# Antibody mutations against a DUF397 domain-containing protein

The target was a DUF397 domain-containing protein from Streptomycetaceae.

Target sequence: MTIANGIPSDEIAGVTWLKAQASLGAGECVEVASLPGGEVAVRNSRHPEGPALIFTKAELRAFLEGAKSSEFDGIAA

Starting antibody Fv, numbered sequentially along its heavy (H:) and light (L:) chains: VH: EVQLVQSGAEVKKPGSSVKVSCKASGYTIMGSPVHWVRQAPGQSLEWIGYILPYNGLTDYNQKFKNRATLTVDNPTNTAYMELSSLRSEDTAFYYCVNFYDDDLYWGQGTLVTVSS VL: DIQLTQSPSTLSASVGDRVTITCRASESLSRLGINYLTWFQQKPGKAPKLLMYAADNLQSGVPSRFSGSGSGTEFTLTISSLQPDDFATYYCQQALNLRWSFGQGTKVEVK

A model of the two together, with the target as the first chain:
Amino acid sequence: MTIANGIPSDEIAGVTWLKAQASLGAGECVEVASLPGGEVAVRNSRHPEGPALIFTKAELRAFLEGAKSSEFDGIAA
Amino acid sequence: EVQLVQSGAEVKKPGSSVKVSCKASGYTIMGSPVHWVRQAPGQSLEWIGYILPYNGLTDYNQKFKNRATLTVDNPTNTAYMELSSLRSEDTAFYYCVNFYDDDLYWGQGTLVTVSS
Amino acid sequence: DIQLTQSPSTLSASVGDRVTITCRASESLSRLGINYLTWFQQKPGKAPKLLMYAADNLQSGVPSRFSGSGSGTEFTLTISSLQPDDFATYYCQQALNLRWSFGQGTKVEVK
Repeated sequence: MTIANGIPSDEIAGVTWLKAQASLGAGECVEVASLPGGEVAVRNSRHPEGPALIFTKAELRAFLEGAKSSEFDGIAA
Repeated sequence: EVQLVQSGAEVKKPGSSVKVSCKASGYTIMGSPVHWVRQAPGQSLEWIGYILPYNGLTDYNQKFKNRATLTVDNPTNTAYMELSSLRSEDTAFYYCVNFYDDDLYWGQGTLVTVSS
Repeated sequence: DIQLTQSPSTLSASVGDRVTITCRASESLSRLGINYLTWFQQKPGKAPKLLMYAADNLQSGVPSRFSGSGSGTEFTLTISSLQPDDFATYYCQQALNLRWSFGQGTKVEVK
């Protein structure tokens, strides 16, 4: 079965959602999970029943490299 | 109930090793790093290292890098800290700490006593 | 690695006193407007308890007489009116990265 963009996050079975420790106490964070079949899911932890976005590993890898290079810091400021 | 339960107190001789377990109940440890921290009686908190349970990556305080080994057993939801070549100054309470649900949960602590 | 230095190491106080504890970091803990400093309270024989996060945010269930302030490299924990339950040791901890470090602790004891 193909997991599509916008799937309710709580309908994605058998995955572990990872969150950064830097979100301690905020109650709000970006969460990511590895999917069966090799894609990744991203959700908003404030809405665990809300939609997930589905990306390829290549897309997530490029995002992580941009984040490590501070390309997106201005958006979070 | 969310909690971290550690193995019982240990008495060890110098030169031996100890392995402390830390089992999570009520949640999975897979989602965030597990840290290990120790505290000699009457002394300050000292960070030992962390492990990322989902992939097994570790990092250590340089002081412990050649003596400490952190592992996890994801099926049993249990983290482990092993410390080798024990000396009397390793006598301390050892704690596991894990981030879950926007709080830091600490195990109850395990007293390891190293004496001749 | 980031070193944290607390002062004073020991503080004698009475119920009702205003208590102030200082923590200094060897490098800035500020990123994008957030100061990644955590405060813990520890009583004898117990694991530390999370008190404050991000320098000035009170953890749920912690009394409002506790407050935090500071930015960059200098931080303060304040107890506005000390209560009997507040005699404990207090630690600061840097939360900027996963290579944790703790201050040496401040013991608040009965005068």

Every structure and outcome here reflects a computed view of the interface, not a laboratory measurement.

## Contacts along the target's K19–G27 loop

H:F99Y, in CDR-H3, sharply reduced predicted binding. The phenylalanine had rested against target residues (written without a prefix) K19, Q21 and L24, whereas the mutant could not be placed reliably. The added hydroxyl may have lacked room or a polar partner.

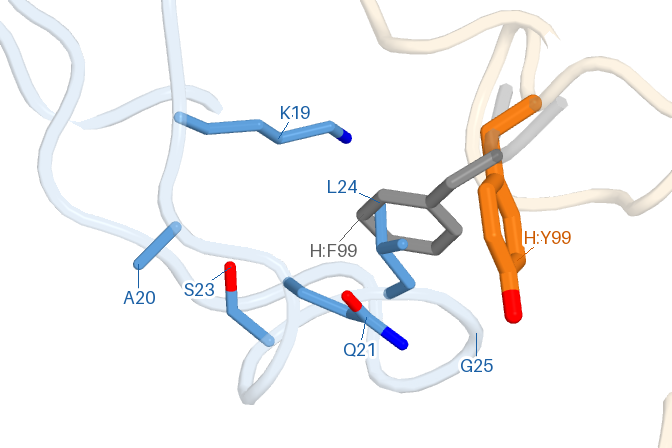
H:F99Y near K19, Q21 and L24, with the old side chain in gray, the new one in orange and target residues in blue. These views use one predicted model apiece and draw its polar contacts as dashes; the text counts only contacts that most of the models share.

With H:L104V, also in CDR-H3, the modelled interface deteriorated severely. Leucine had made a hydrophobic contact with L24 that the shorter valine might not reach, although no dependable pose emerged to show this.

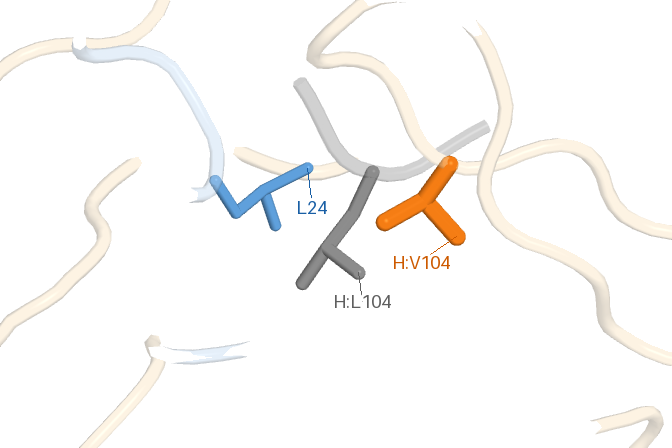
H:L104V beside L24.

The framework mutation L:Y53F greatly reduced predicted binding. Tyrosine had lain against G25 and hydrogen-bonded to its backbone. The mutant's pose was uncertain, but removing the hydroxyl probably cost that bond without adding any compensating surface.

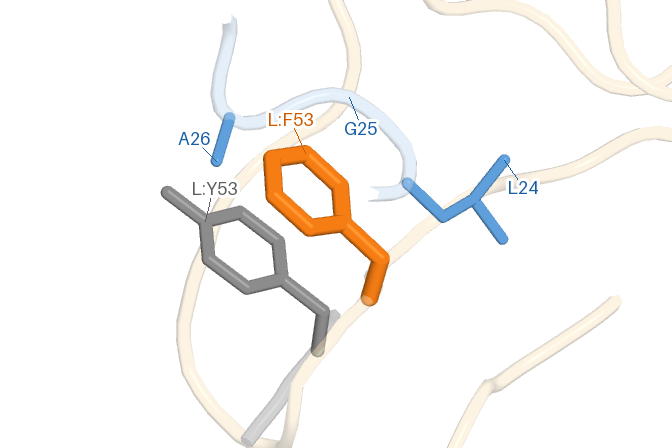
L:Y53F near L24, G25 and A26.

Predicted binding was reduced by H:D102N in CDR-H3. Aspartate had formed a salt bridge with K19, touched G25 and G27, and hydrogen-bonded to the G27 backbone. The neutral asparagine kept only a contact with G27, and a new hydrogen bond from H:Y54 to S34 apparently did not offset the losses.

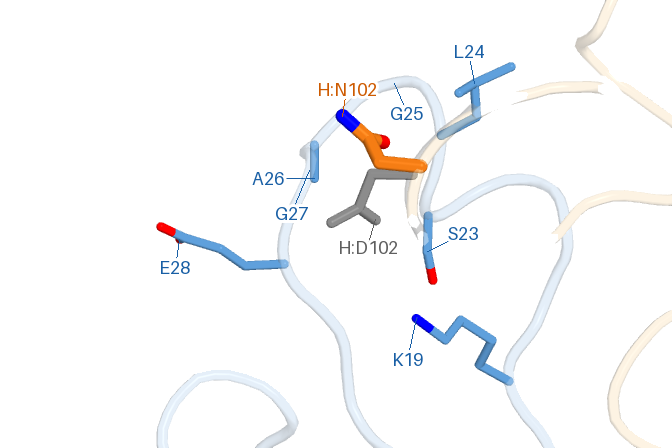
H:D102N near K19, G25 and G27.

## CDR-H1 and the light-chain face

Together, H:P33V, L:L98Q and L:W100I made the modelled interface deteriorate sharply. The proline in CDR-H1 had grazed Q21, while the leucine and tryptophan in CDR-L3 had pressed against it. Reshaping so much of that glutamine's surroundings may explain why the complex became uncertain, but no single mutation could be blamed.

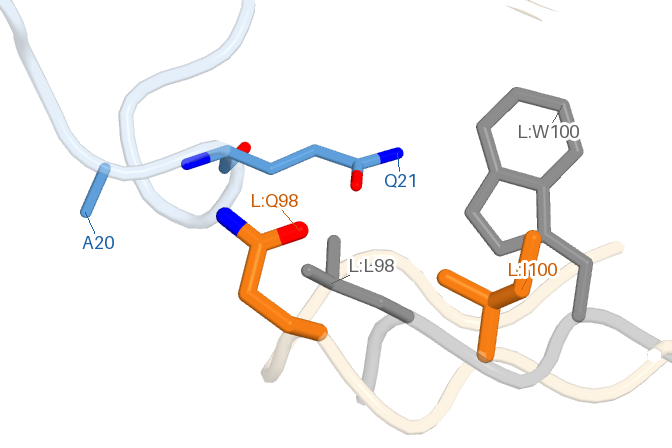
L:L98Q and L:W100I near A20 and Q21.

H:G31Q with L:Y53W also reduced predicted binding greatly. The glycine in CDR-H1 had shared a backbone-to-backbone hydrogen bond with K19, and the tyrosine had bonded to G25. No trustworthy pose remained to show whether either larger side chain fitted.

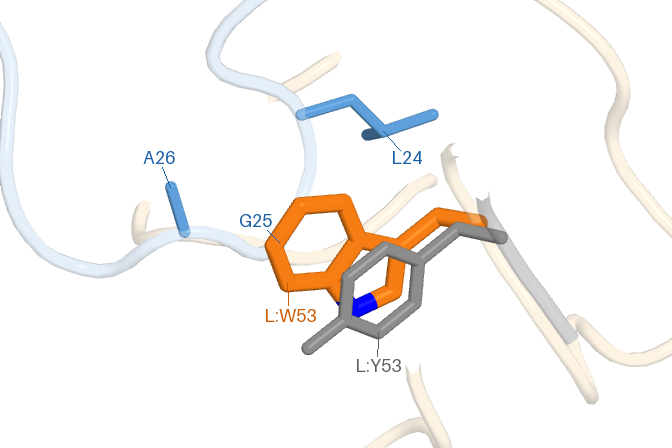
L:Y53W near L24, G25 and A26.

For H:L104I with L:Y36V, the modelled interface deteriorated heavily. The original residues had contacted L24 and, from CDR-L1, A22, but the mutant had no reliable placement. Isoleucine, like valine, branches close to the backbone and may fit poorly against L24, though the second mutation confounded this reading.

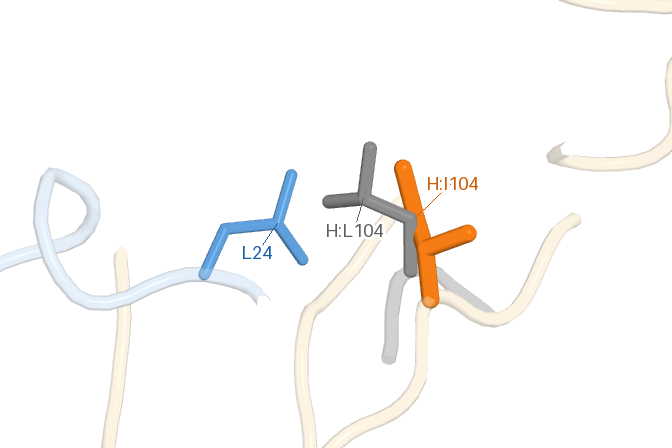
H:L104I beside L24, laid onto the earlier design's pose.

The combination of H:S32G, L:Y36D and L:Y53W improved predicted binding and became the best design so far. Tryptophan gave up the hydrogen bond to G25 but spread across L24, G25 and A26. The glycine and aspartate made no steady target contact, dropping a faint one with K19 and the one with A22. Elsewhere, H:F99 gained A20 and L:W100 loosened from Q21. The broader ring plausibly helped, although it was not tested alone, and its success here pointed suspicion at H:G31Q in the earlier pair.

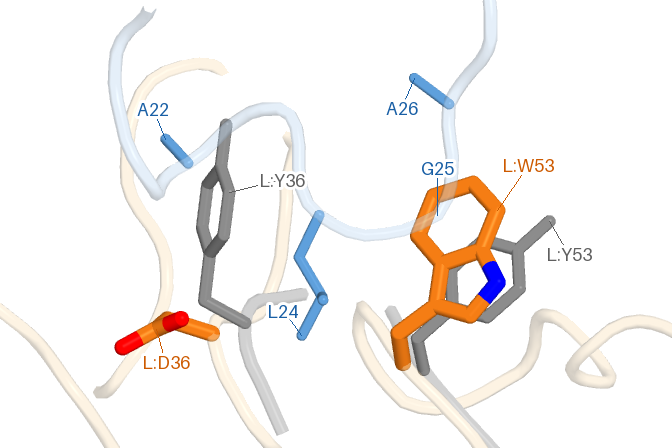
L:Y53W and L:Y36D near A22, L24, G25 and A26.

On this new background, L:L32N with L:W100Y reduced predicted binding. Asparagine in CDR-L1 retained leucine's contact with the helical residue D73, and tyrosine turned a marginal contact with Q21 into a hydrogen bond. These contacts did not explain the decline.

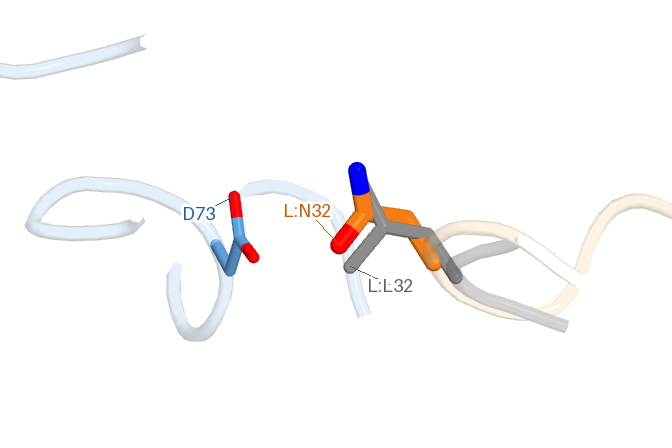
L:L32N beside D73.

## CDR-H3 and the contact at D73

H:D102Y improved the modelled interface and was carried forward. The salt bridge with K19 disappeared, but the backbone hydrogen bond with G25 remained. The ring now lay against K19, S23, G27, E28 and C29, and the tyrosine hydrogen-bonded to S45. Broad packing thus appeared to outweigh the charge pair, whereas asparagine had surrendered the charge without adding bulk.

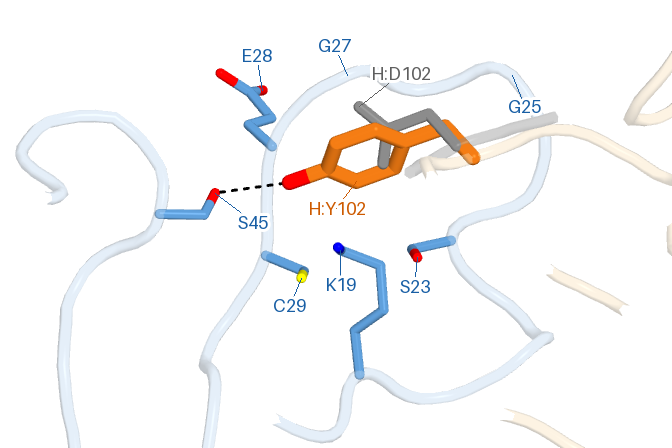
H:D102Y near K19, S23, G25, G27, E28, C29 and S45.

Predicted binding was greatly reduced by H:G31D, H:F99Y and L:W53K together. Glycine had been skimming T16 through K19, phenylalanine had contacted K19, A20, Q21 and L24, and tryptophan had covered L24 through A26. The mutant's position could not be established. H:F99Y had already been damaging alone, so the effect of the two new charges remained unclear.

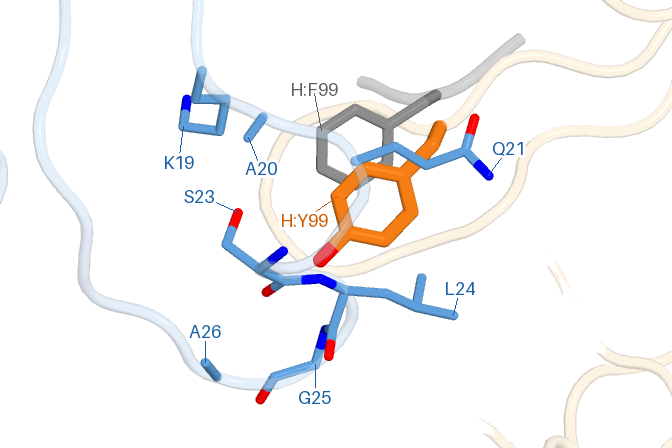
H:F99Y near K19, A20, Q21 and L24, laid onto the earlier design's pose.

When H:G31P was paired with H:F99W, the modelled interface deteriorated drastically. No credible pose replaced the glycine's light contacts or the phenylalanine's close packing. Proline restricts the backbone and tryptophan needs more space, so either could have disturbed the fit around K19.

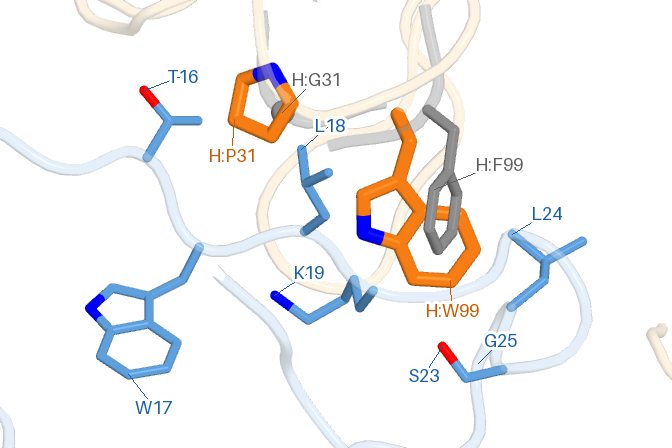
H:F99W and H:G31P near T16–K19 and L24, laid onto the earlier design's pose.

L:L32N alone sharply reduced predicted binding. Leucine had leaned on D73, and this time the asparagine mutant could not be positioned with confidence. Both asparagine mutants had therefore lost ground, suggesting that this site preferred a nonpolar side chain despite the target residue's charge.

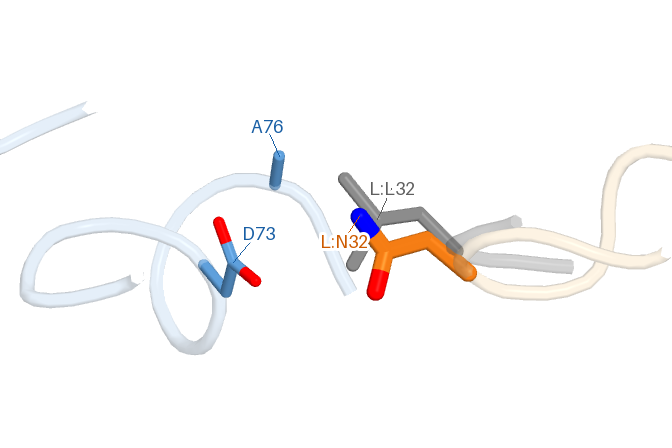
L:L32N near D73 and A76, laid onto the earlier design's pose.

With H:Y102F and L:L32I, predicted binding improved, and both mutations entered the best design so far. Phenylalanine lost the hydrogen bond to S45 but preserved the ring's packing and the backbone bond with G25. Isoleucine kept D73 and also reached A76. The hydroxyl therefore seemed dispensable, though the gain could not be assigned to either mutation.

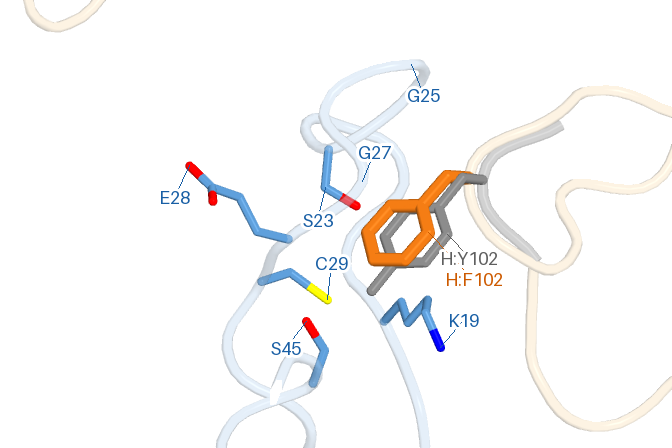
H:Y102F near K19, S23, G25, G27, E28, C29 and S45.

## The heavy-chain loops around T16–K19

Combining H:M30E, H:F102D and L:I32L caused the modelled interface to deteriorate sharply. Methionine in CDR-H1 had only brushed T16 and L18, whereas glutamate hydrogen-bonded to T16. Aspartate restored the K19 salt bridge and the bond to the G27 backbone but abandoned S23, E28 and C29, and leucine lost A76. The added polar interactions apparently could not replace the lost packing.

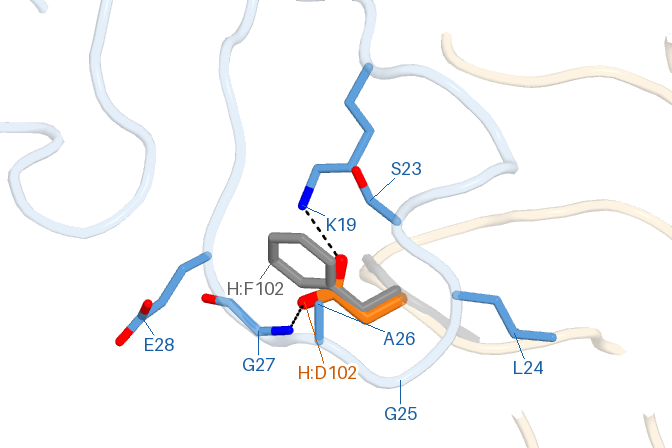
H:F102D near K19, S23, G25, G27 and E28.

H:G31N with H:F102D likewise left predicted binding much reduced. Asparagine formed a hydrogen bond to the W17 backbone, where glycine had made only slight contact. Aspartate again traded the ring's broad contacts for the salt bridge and the G27 bond, making it the likelier cause, although it was not isolated.

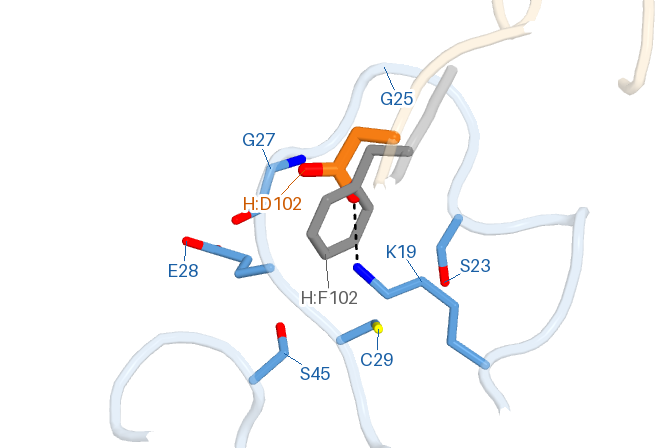
H:F102D near K19, S23, G27, E28 and C29.

After H:G31T, H:D101E and L:W100I, predicted binding was essentially unchanged, and the mutations were not kept. Threonine skimmed T16 through K19 as glycine had. The longer glutamate in CDR-H3 turned a faint contact with K19 into a salt bridge but came close to the like-charged E31. Isoleucine lost the marginal contact with Q21, and L:L50 lost L24. Gains and losses may have cancelled.

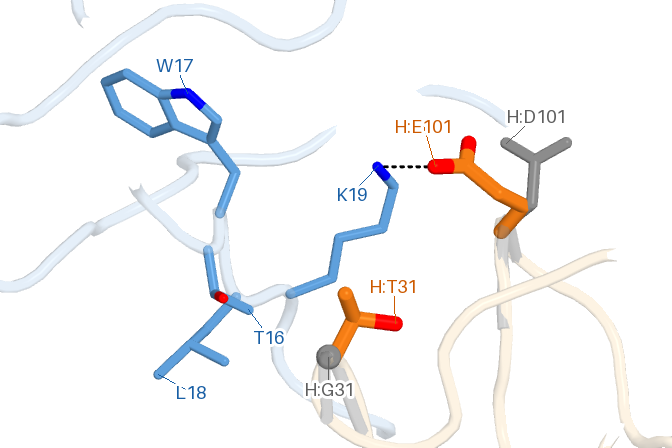
H:G31T and H:D101E near T16, W17, L18 and K19.

## The resulting interface

The best design overall carried H:S32G, H:D102F, L:L32I, L:Y36D and L:Y53W. Its predicted binding was greatly improved over the start, and its interface was modelled with confidence.

Sequence of this design: VH: EVQLVQSGAEVKKPGSSVKVSCKASGYTIMGGPVHWVRQAPGQSLEWIGYILPYNGLTDYNQKFKNRATLTVDNPTNTAYMELSSLRSEDTAFYYCVNFYDFDLYWGQGTLVTVSS VL: DIQLTQSPSTLSASVGDRVTITCRASESLSRIGINDLTWFQQKPGKAPKLLMWAADNLQSGVPSRFSGSGSGTEFTLTISSLQPDDFATYYCQQALNLRWSFGQGTKVEVK

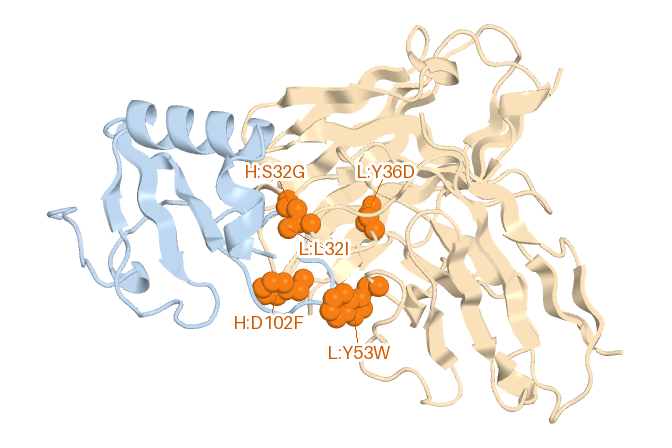
The whole final complex, with the target in pale blue, the binder in pale orange and side chains that differ from the start as orange spheres.

The predictions favored close aromatic and aliphatic packing along the target's L18–C29 loop. H:102 did best with a phenylalanine or tyrosine ring spanning K19, S23 and G27–C29, supported by a backbone hydrogen bond with G25. H:99 favored phenylalanine against K19–Q21 and L24, and H:104 favored leucine against L24. Tryptophan at L:53 covered L24–A26, while nonpolar L:I32 reached D73 and A76. The H:H35 hydrogen bond to Q21 and the contacts of H:Y54 with L18, L:L50 with L24 and L:L98 with Q21 completed the interface, though none was tested alone.

The predictions disfavored enlarging H:F99, shortening H:L104, putting phenylalanine at L:53 or asparagine at L:32, and using a small polar residue at H:102. At H:31, glycine remained the safest choice, with threonine tolerated in one combination and the other replacements appearing only in poorer mutants. Extra hydrogen bonds and salt bridges were not favored when they came at the cost of packing.